Edits to a minibinder against a Francisella PepSY domain-containing protein

A tyrosine on a β-strand of the target, a PepSY domain-containing protein from Francisella, lies beneath two helices of a 94-residue minibinder. Acidic residues and a proline-containing loop lie nearby. All structures and effects described here come from computation, and none has been measured experimentally.

Target sequence: MNKILGLIPTLVLMITTLSSNGFAEDIPNSTALPLAKVVSNIYSQGYSGINKIEYDDGVYKAIVINKDGQEQYLYIDPTTAVVPVPKQSAKEINMSQAIAAISQDRCKVITSVEYYNGAYKVECLDSNNYQVEVLVDAVSSKISQISYDD

Starting binder sequence: SRILTYSEKQEIVSVAEVAVPHLIKRAKEKGASSKHVYNKLKEFHSVVSKLLSDDQNQKLEKIVNKFKGGEATDEKLDEAQSVFSSVLSEALSQ

That tyrosine is target Tyr75. In the starting model, binder Ser14, Val15, Val18 and Ala19 meet it from helix 1, and Glu43, Phe44 and Val47 from helix 2. Each round edits the parent, meaning the best design so far, and is judged against it.

Round 1 changes binder His22 to Phe, Phe44 to Ala and Lys50 to Asn, a large predicted loss for binding. The variant cannot be placed reliably on the target. In the parent, His22 hydrogen bonds to target Asp77 and Phe44 rests on target Tyr75, while Lys50 has no steady partner. Phenylalanine cannot make that hydrogen bond and alanine lacks the ring, so either edit may contribute.

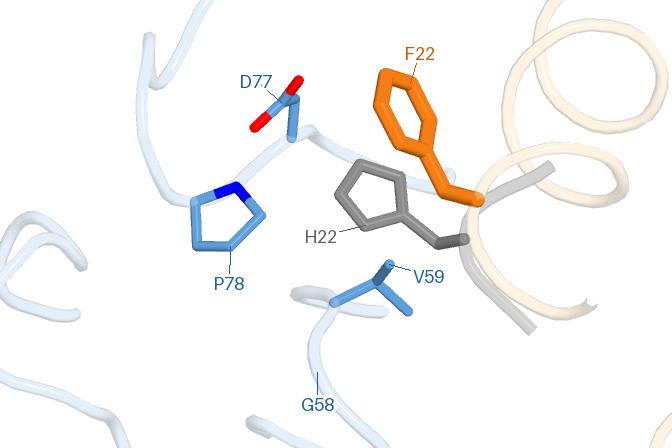
Binder His22 to Phe on the parent's pose near target Gly58, Val59, Asp77 and Pro78, with the old side chain gray, the new one orange and target residues blue. Here and below, any dashes link polar atoms that lie close in one sampled model; only those that persist from model to model count as bonds in the text.

Carrying Lys9 to Arg, His22 to Lys and Gln81 to Arg in round 2, the binder is predicted to bind far better than the parent. Lys22 forms a salt bridge with target Asp77, which plausibly prefers a full positive charge to a mostly neutral histidine. Arg9 reaches target Pro86, while Arg81 on helix 4 makes no lasting contact. The pose shifts, and binder Gln10 trades a hydrogen bond to the target's Val85 backbone for bonds to Tyr47 and the Pro84 backbone. No edit is isolated, and all pass into the new parent.

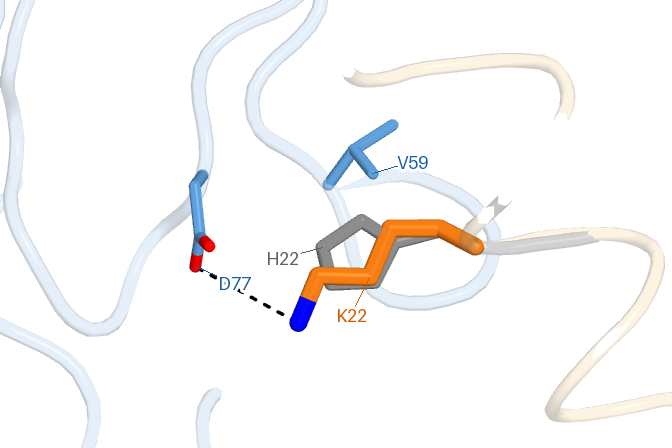
Binder His22 to Lys beside target Val59 and Asp77, with the old binder laid onto the new pose.

In round 3, binder Phe44 to Ala, Ser46 to Gln and Lys50 to Asn are a large step backward in modelled binding. No dependable pose emerges. Of these helix 2 positions, only Phe44 is well engaged in the parent, so lost packing against target Tyr75 is a likely cause, though unproven.

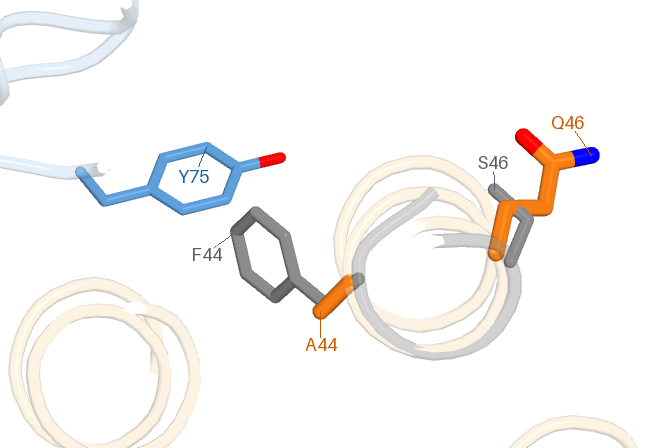
Binder Phe44 to Ala and Ser46 to Gln on the parent's pose, with target Tyr75.

Round 4 pairs binder Thr5 to Asn with Phe44 to Ala, a heavy loss for predicted binding. The placement is again uncertain. Thr5 sits in the loop before helix 1 without a steady target partner, so suspicion falls more on removing the ring beside target Tyr75.

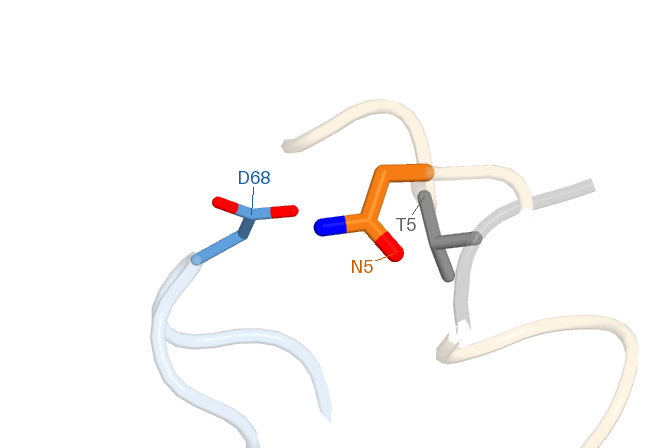
Binder Thr5 to Asn on the parent's pose, with target Asp68.

With Glu11 to Ser, Val13 to Asn and Glu43 to Tyr in round 5, the binder is expected to bind far worse than the parent. In a shifted pose, Ser11 keeps the hydrogen bond to the target's Tyr73 backbone, but polar Asn13 gives up valine's packing against target Pro84 and Pro86. Tyr43 only grazes the surface, where glutamate makes a salt bridge to target Lys61 and a hydrogen bond to Tyr75. The losses at both positions may matter.

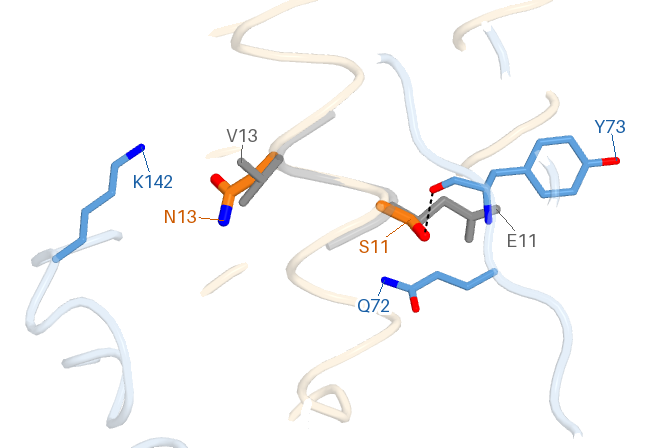
Binder Glu11 to Ser and Val13 to Asn with target Gln72, Tyr73 and Lys142, the old binder laid onto the new pose.

In terms of computed binding, round 6, with binder Phe44 to Ala and Ser46 to Gln, is a major step back. The complex has no well-defined arrangement. This repeats round 3 with binder Lys50 intact, so Asn50 is not needed for the loss.

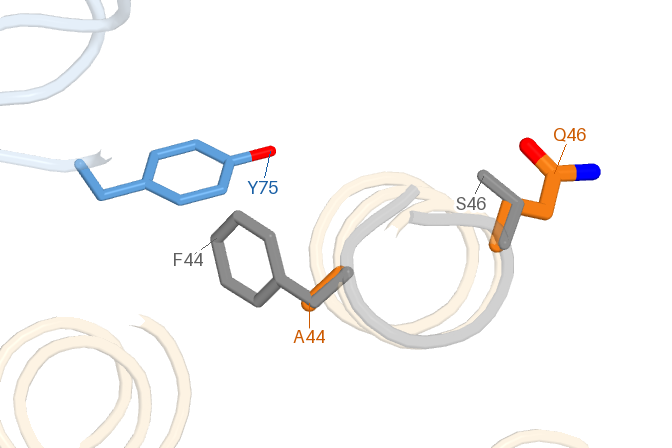
Binder Phe44 to Ala and Ser46 to Gln with target Tyr75, overlaid on the parent's pose.

Round 7 changes binder Tyr6 to Glu, Arg26 to Lys and Leu51 to Phe, a large loss for modelled binding. Binder Lys26 forms salt bridges with target Asp26 and Asp57 but lacks arginine's hydrogen bond to the Asp57 backbone, and Phe51 finds no partner. Glu6 lies against target Lys87 instead of Pro86, and as the pose shifts, binder Arg9 and Val13 also leave that proline. Aromatic rings stack well on proline, so Tyr6 may help seat this end of helix 1.

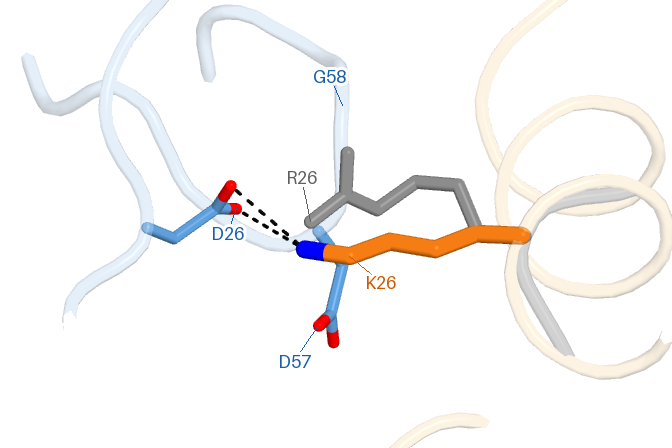
Binder Arg26 to Lys with target Asp26, Asp57 and Gly58, the old binder laid onto the new pose.

Carrying Arg9 to Phe and Arg26 to Tyr in round 8, the binder is predicted to bind much worse than the parent. Its position is unresolved. In the parent, Arg9 lies on target Pro86 and Arg26 pairs with target Asp57. At one or both places, a rigid ring may suit the surface less well than a flexible, polar side chain.

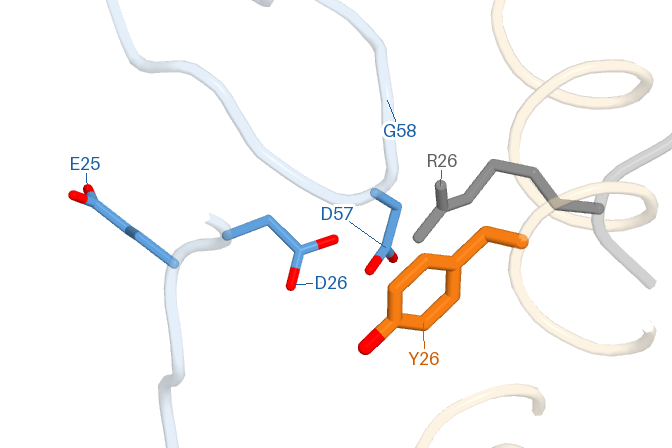
Binder Arg26 to Tyr with target Glu25, Asp26, Asp57 and Gly58.

In round 9, binder Tyr6 to Phe, Arg9 to Asn and Glu17 to Tyr are a long step backward in predicted binding. No reliable pose is found. The parent's Tyr6 and Arg9 both touch target Pro86, while Glu17 merely brushes target Lys87. Phenylalanine keeps a ring, but asparagine loses arginine's reach and charge. The contacts do not reveal which edit matters most.

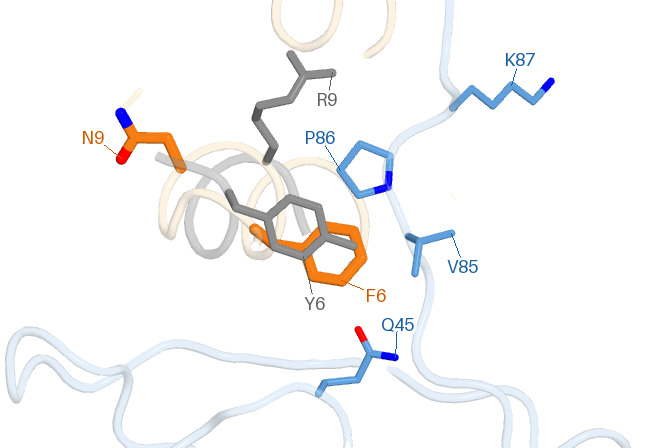
Binder Tyr6 to Phe and Arg9 to Asn on the parent's pose, with target Gln45, Val85, Pro86 and Lys87.

Round 10 combines binder Lys22 to Phe with Phe44 to Ala, a large computed loss for binding. The variant has no convincing placement, perhaps because it lacks both the charge that pairs with target Asp77 and the ring that meets target Tyr75.

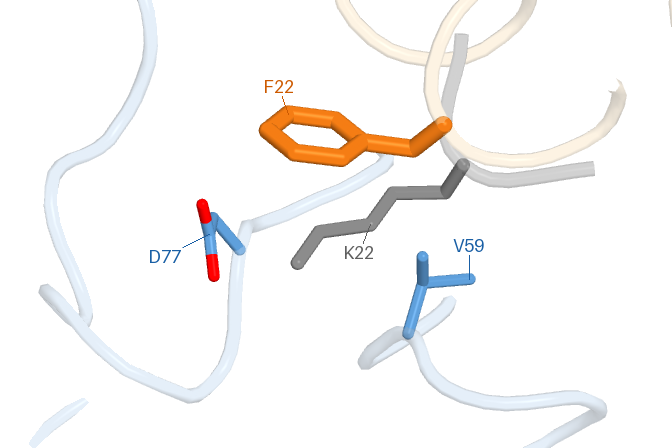
Binder Lys22 to Phe on the parent's pose, with target Val59 and Asp77.

With Lys22 to Phe, Phe44 to Ala and Glu79 to Lys in round 11, the binder is expected to bind far worse than the parent. The pose remains uncertain. Binder position 79 lies on helix 4 without steady target contact, and positive charge there does not rescue the other edits.

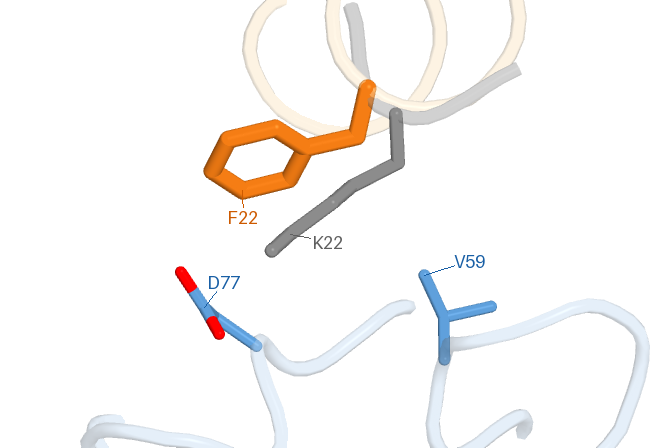
Binder Lys22 to Phe beside target Val59 and Asp77, overlaid on the parent's pose.

For modelled binding, round 12, with binder Ser7 to Glu, Glu8 to Ile and Ala19 to Leu, is a large step back. No trustworthy complex results. In the parent, Ser7 fits against target Tyr47 and Ala19 against target Tyr75, while Glu8 hardly reaches target Gln72. Enlarging the small residues may crowd those rings and hold helix 1 away.

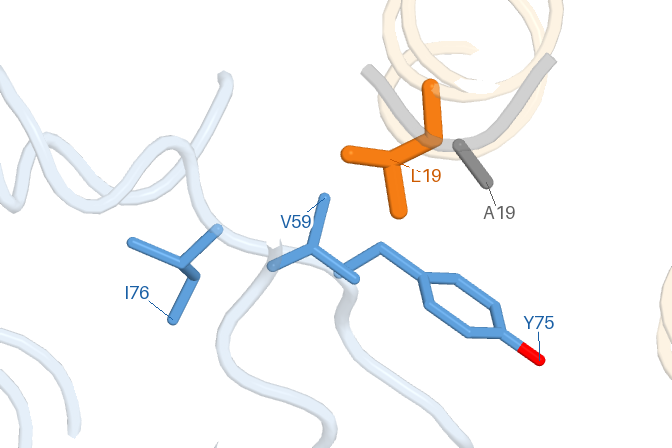
Binder Ala19 to Leu on the parent's pose, with target Val59, Tyr75 and Ile76.

Round 13 changes binder Leu23 to Pro, Phe44 to Ile and Val47 to Ala, a severe predicted loss for binding. The variant cannot be positioned with confidence. The helix 2 edits shrink side chains that cover target Tyr73 and Tyr75. Binder Leu23 only skims target Asp57, but proline may distort helix 1.

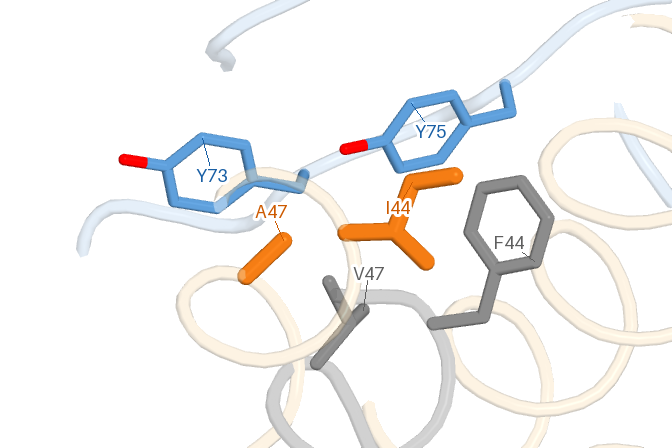
Binder Val47 to Ala and Phe44 to Ile with target Tyr73 and Tyr75.

Carrying Val18 to Tyr and Lys40 to Asn in round 14, the binder is computed to bind far worse than the parent. It settles into no clear pose. Val18 sits against target Tyr75, Ile76 and Asp77, where tyrosine may be too bulky, and asparagine cannot keep the salt bridge from Lys40 to target Asp56.

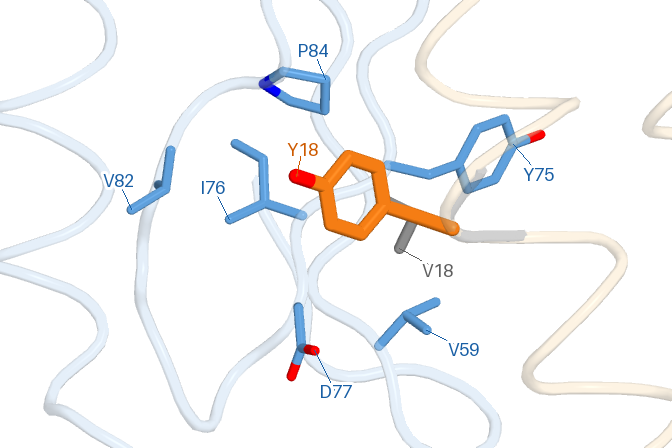
Binder Val18 to Tyr on the parent's pose, with target Val59, Tyr75, Ile76, Asp77, Val82 and Pro84.

In round 15, binder Val13 to Ala, Ser14 to Lys and Lys22 to Asp are a large step backward in predicted binding. The placement is doubtful. The parent's Ser14 nestles among target Leu74, Tyr75 and Pro84 and hydrogen bonds to the Tyr75 backbone, probably leaving no room for lysine. Asp22 would face the like charge of target Asp77, and Ala13 offers the target's prolines less surface.

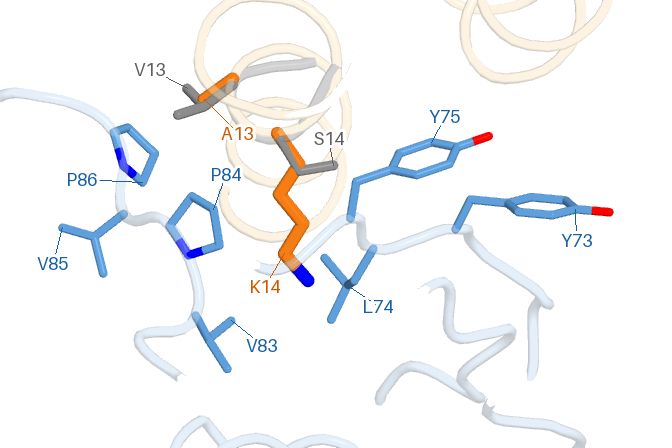
Binder Ser14 to Lys and Val13 to Ala on the parent's pose, with target Tyr73, Leu74, Tyr75, Val83, Pro84, Val85 and Pro86.

Round 16 changes binder Val13 to Thr and Lys50 to Asn, a gain for modelled binding. Threonine, branched like valine, stays on target Pro86 but leaves Pro84, and Asn50 drops a faint contact with target Glu71. Elsewhere, binder Ile3 reaches target Lys91 and binder Tyr6 hydrogen bonds to target Asn117. The edited residues' own contacts do not explain the gain, which may be indirect. Both edits enter the new parent.

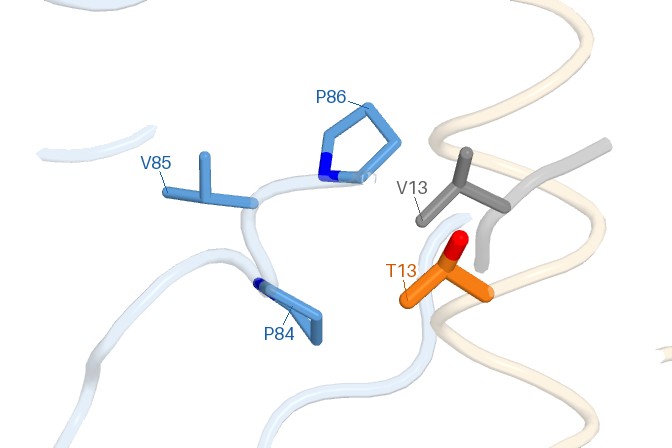
Binder Val13 to Thr with target Pro84, Val85 and Pro86.

With Arg9 to Lys, Lys22 to His and Phe44 to Ala in round 17, the binder is predicted to bind worse than the parent. Arg9 by now has a salt bridge to target Glu92 and a hydrogen bond to the target's Lys87 backbone, whereas Lys9 only lies against target Pro86. His22 loses the salt bridge to target Asp77, and Ala44 scarcely reaches target Tyr75. Each may contribute, though a pose evidently can survive without Phe44.

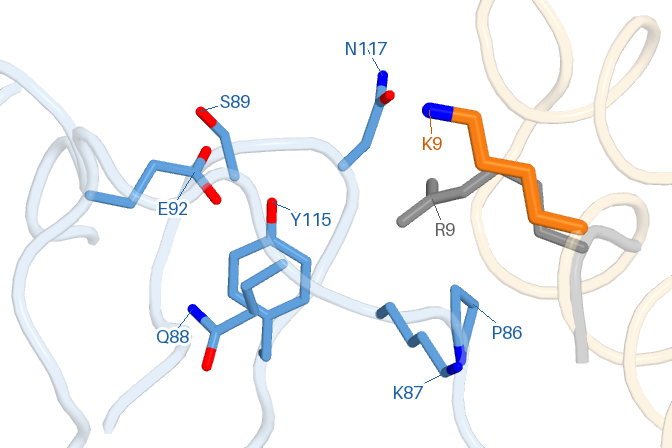
Binder Arg9 to Lys with target Pro86, Lys87, Gln88, Ser89, Glu92, Tyr115 and Asn117.

In round 18, binder Val18 to Ile, Arg26 to Gln and Ala32 to Met are neither a clear gain nor a clear loss in computed binding. Ile18 adds contact with target Pro84, Gln26 gives up the salt bridge to target Asp57, and Met32, in a loop, leaves target Phe23. These effects may cancel or may each be small. The parent is kept.

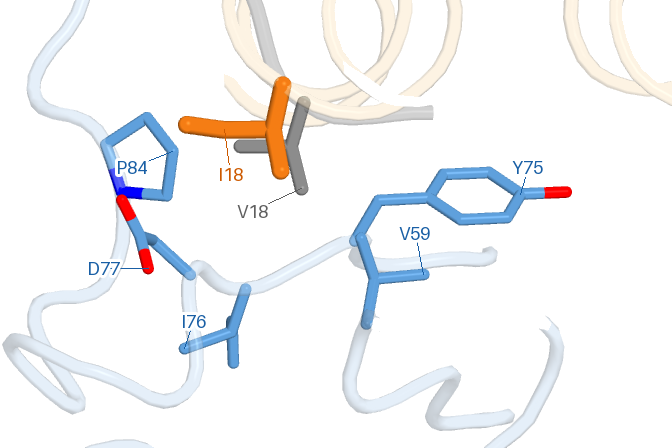
Binder Val18 to Ile with target Val59, Tyr75, Ile76, Asp77 and Pro84.

The best design is that of round 16, carrying Lys9 to Arg, Val13 to Thr, His22 to Lys, Lys50 to Asn and Gln81 to Arg. Its interface is confidently modelled, and it is predicted to bind far better than the start.

Final binder sequence: SRILTYSERQEITSVAEVAVPKLIKRAKEKGASSKHVYNKLKEFHSVVSNLLSDDQNQKLEKIVNKFKGGEATDEKLDEARSVFSSVLSEALSQ

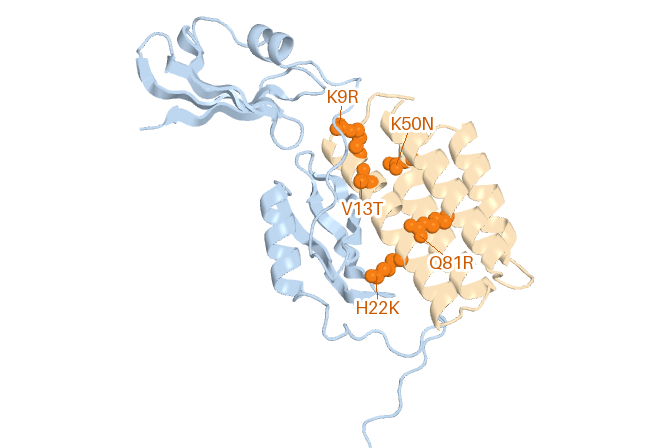
The whole final complex, with the target pale blue, the binder pale orange and side chains that differ from the start as orange spheres.

Because edits come in groups, preferences at single positions are inferences. Around target Tyr75, the predictions favor a close fit from the binder: small Ser14 and Ala19, aliphatic Val15 and Val47, valine or isoleucine at 18, and aromatic Phe44. They favor complementary charges nearby, with binder Lys22, Lys40 and Glu43 facing target Asp77, Asp56 and Lys61 respectively, while binder Arg26 appears replaceable in at least one setting. Along the target's Pro86 loop, they favor binder Tyr6, Arg9, a hydrogen-bonding Gln10 and a small branched residue at 13. They disfavor combinations that shrink binder Phe44, put a ring or an acid at 22, add much bulk at 7, 14, 18 or 19, or place proline at 23 in helix 1.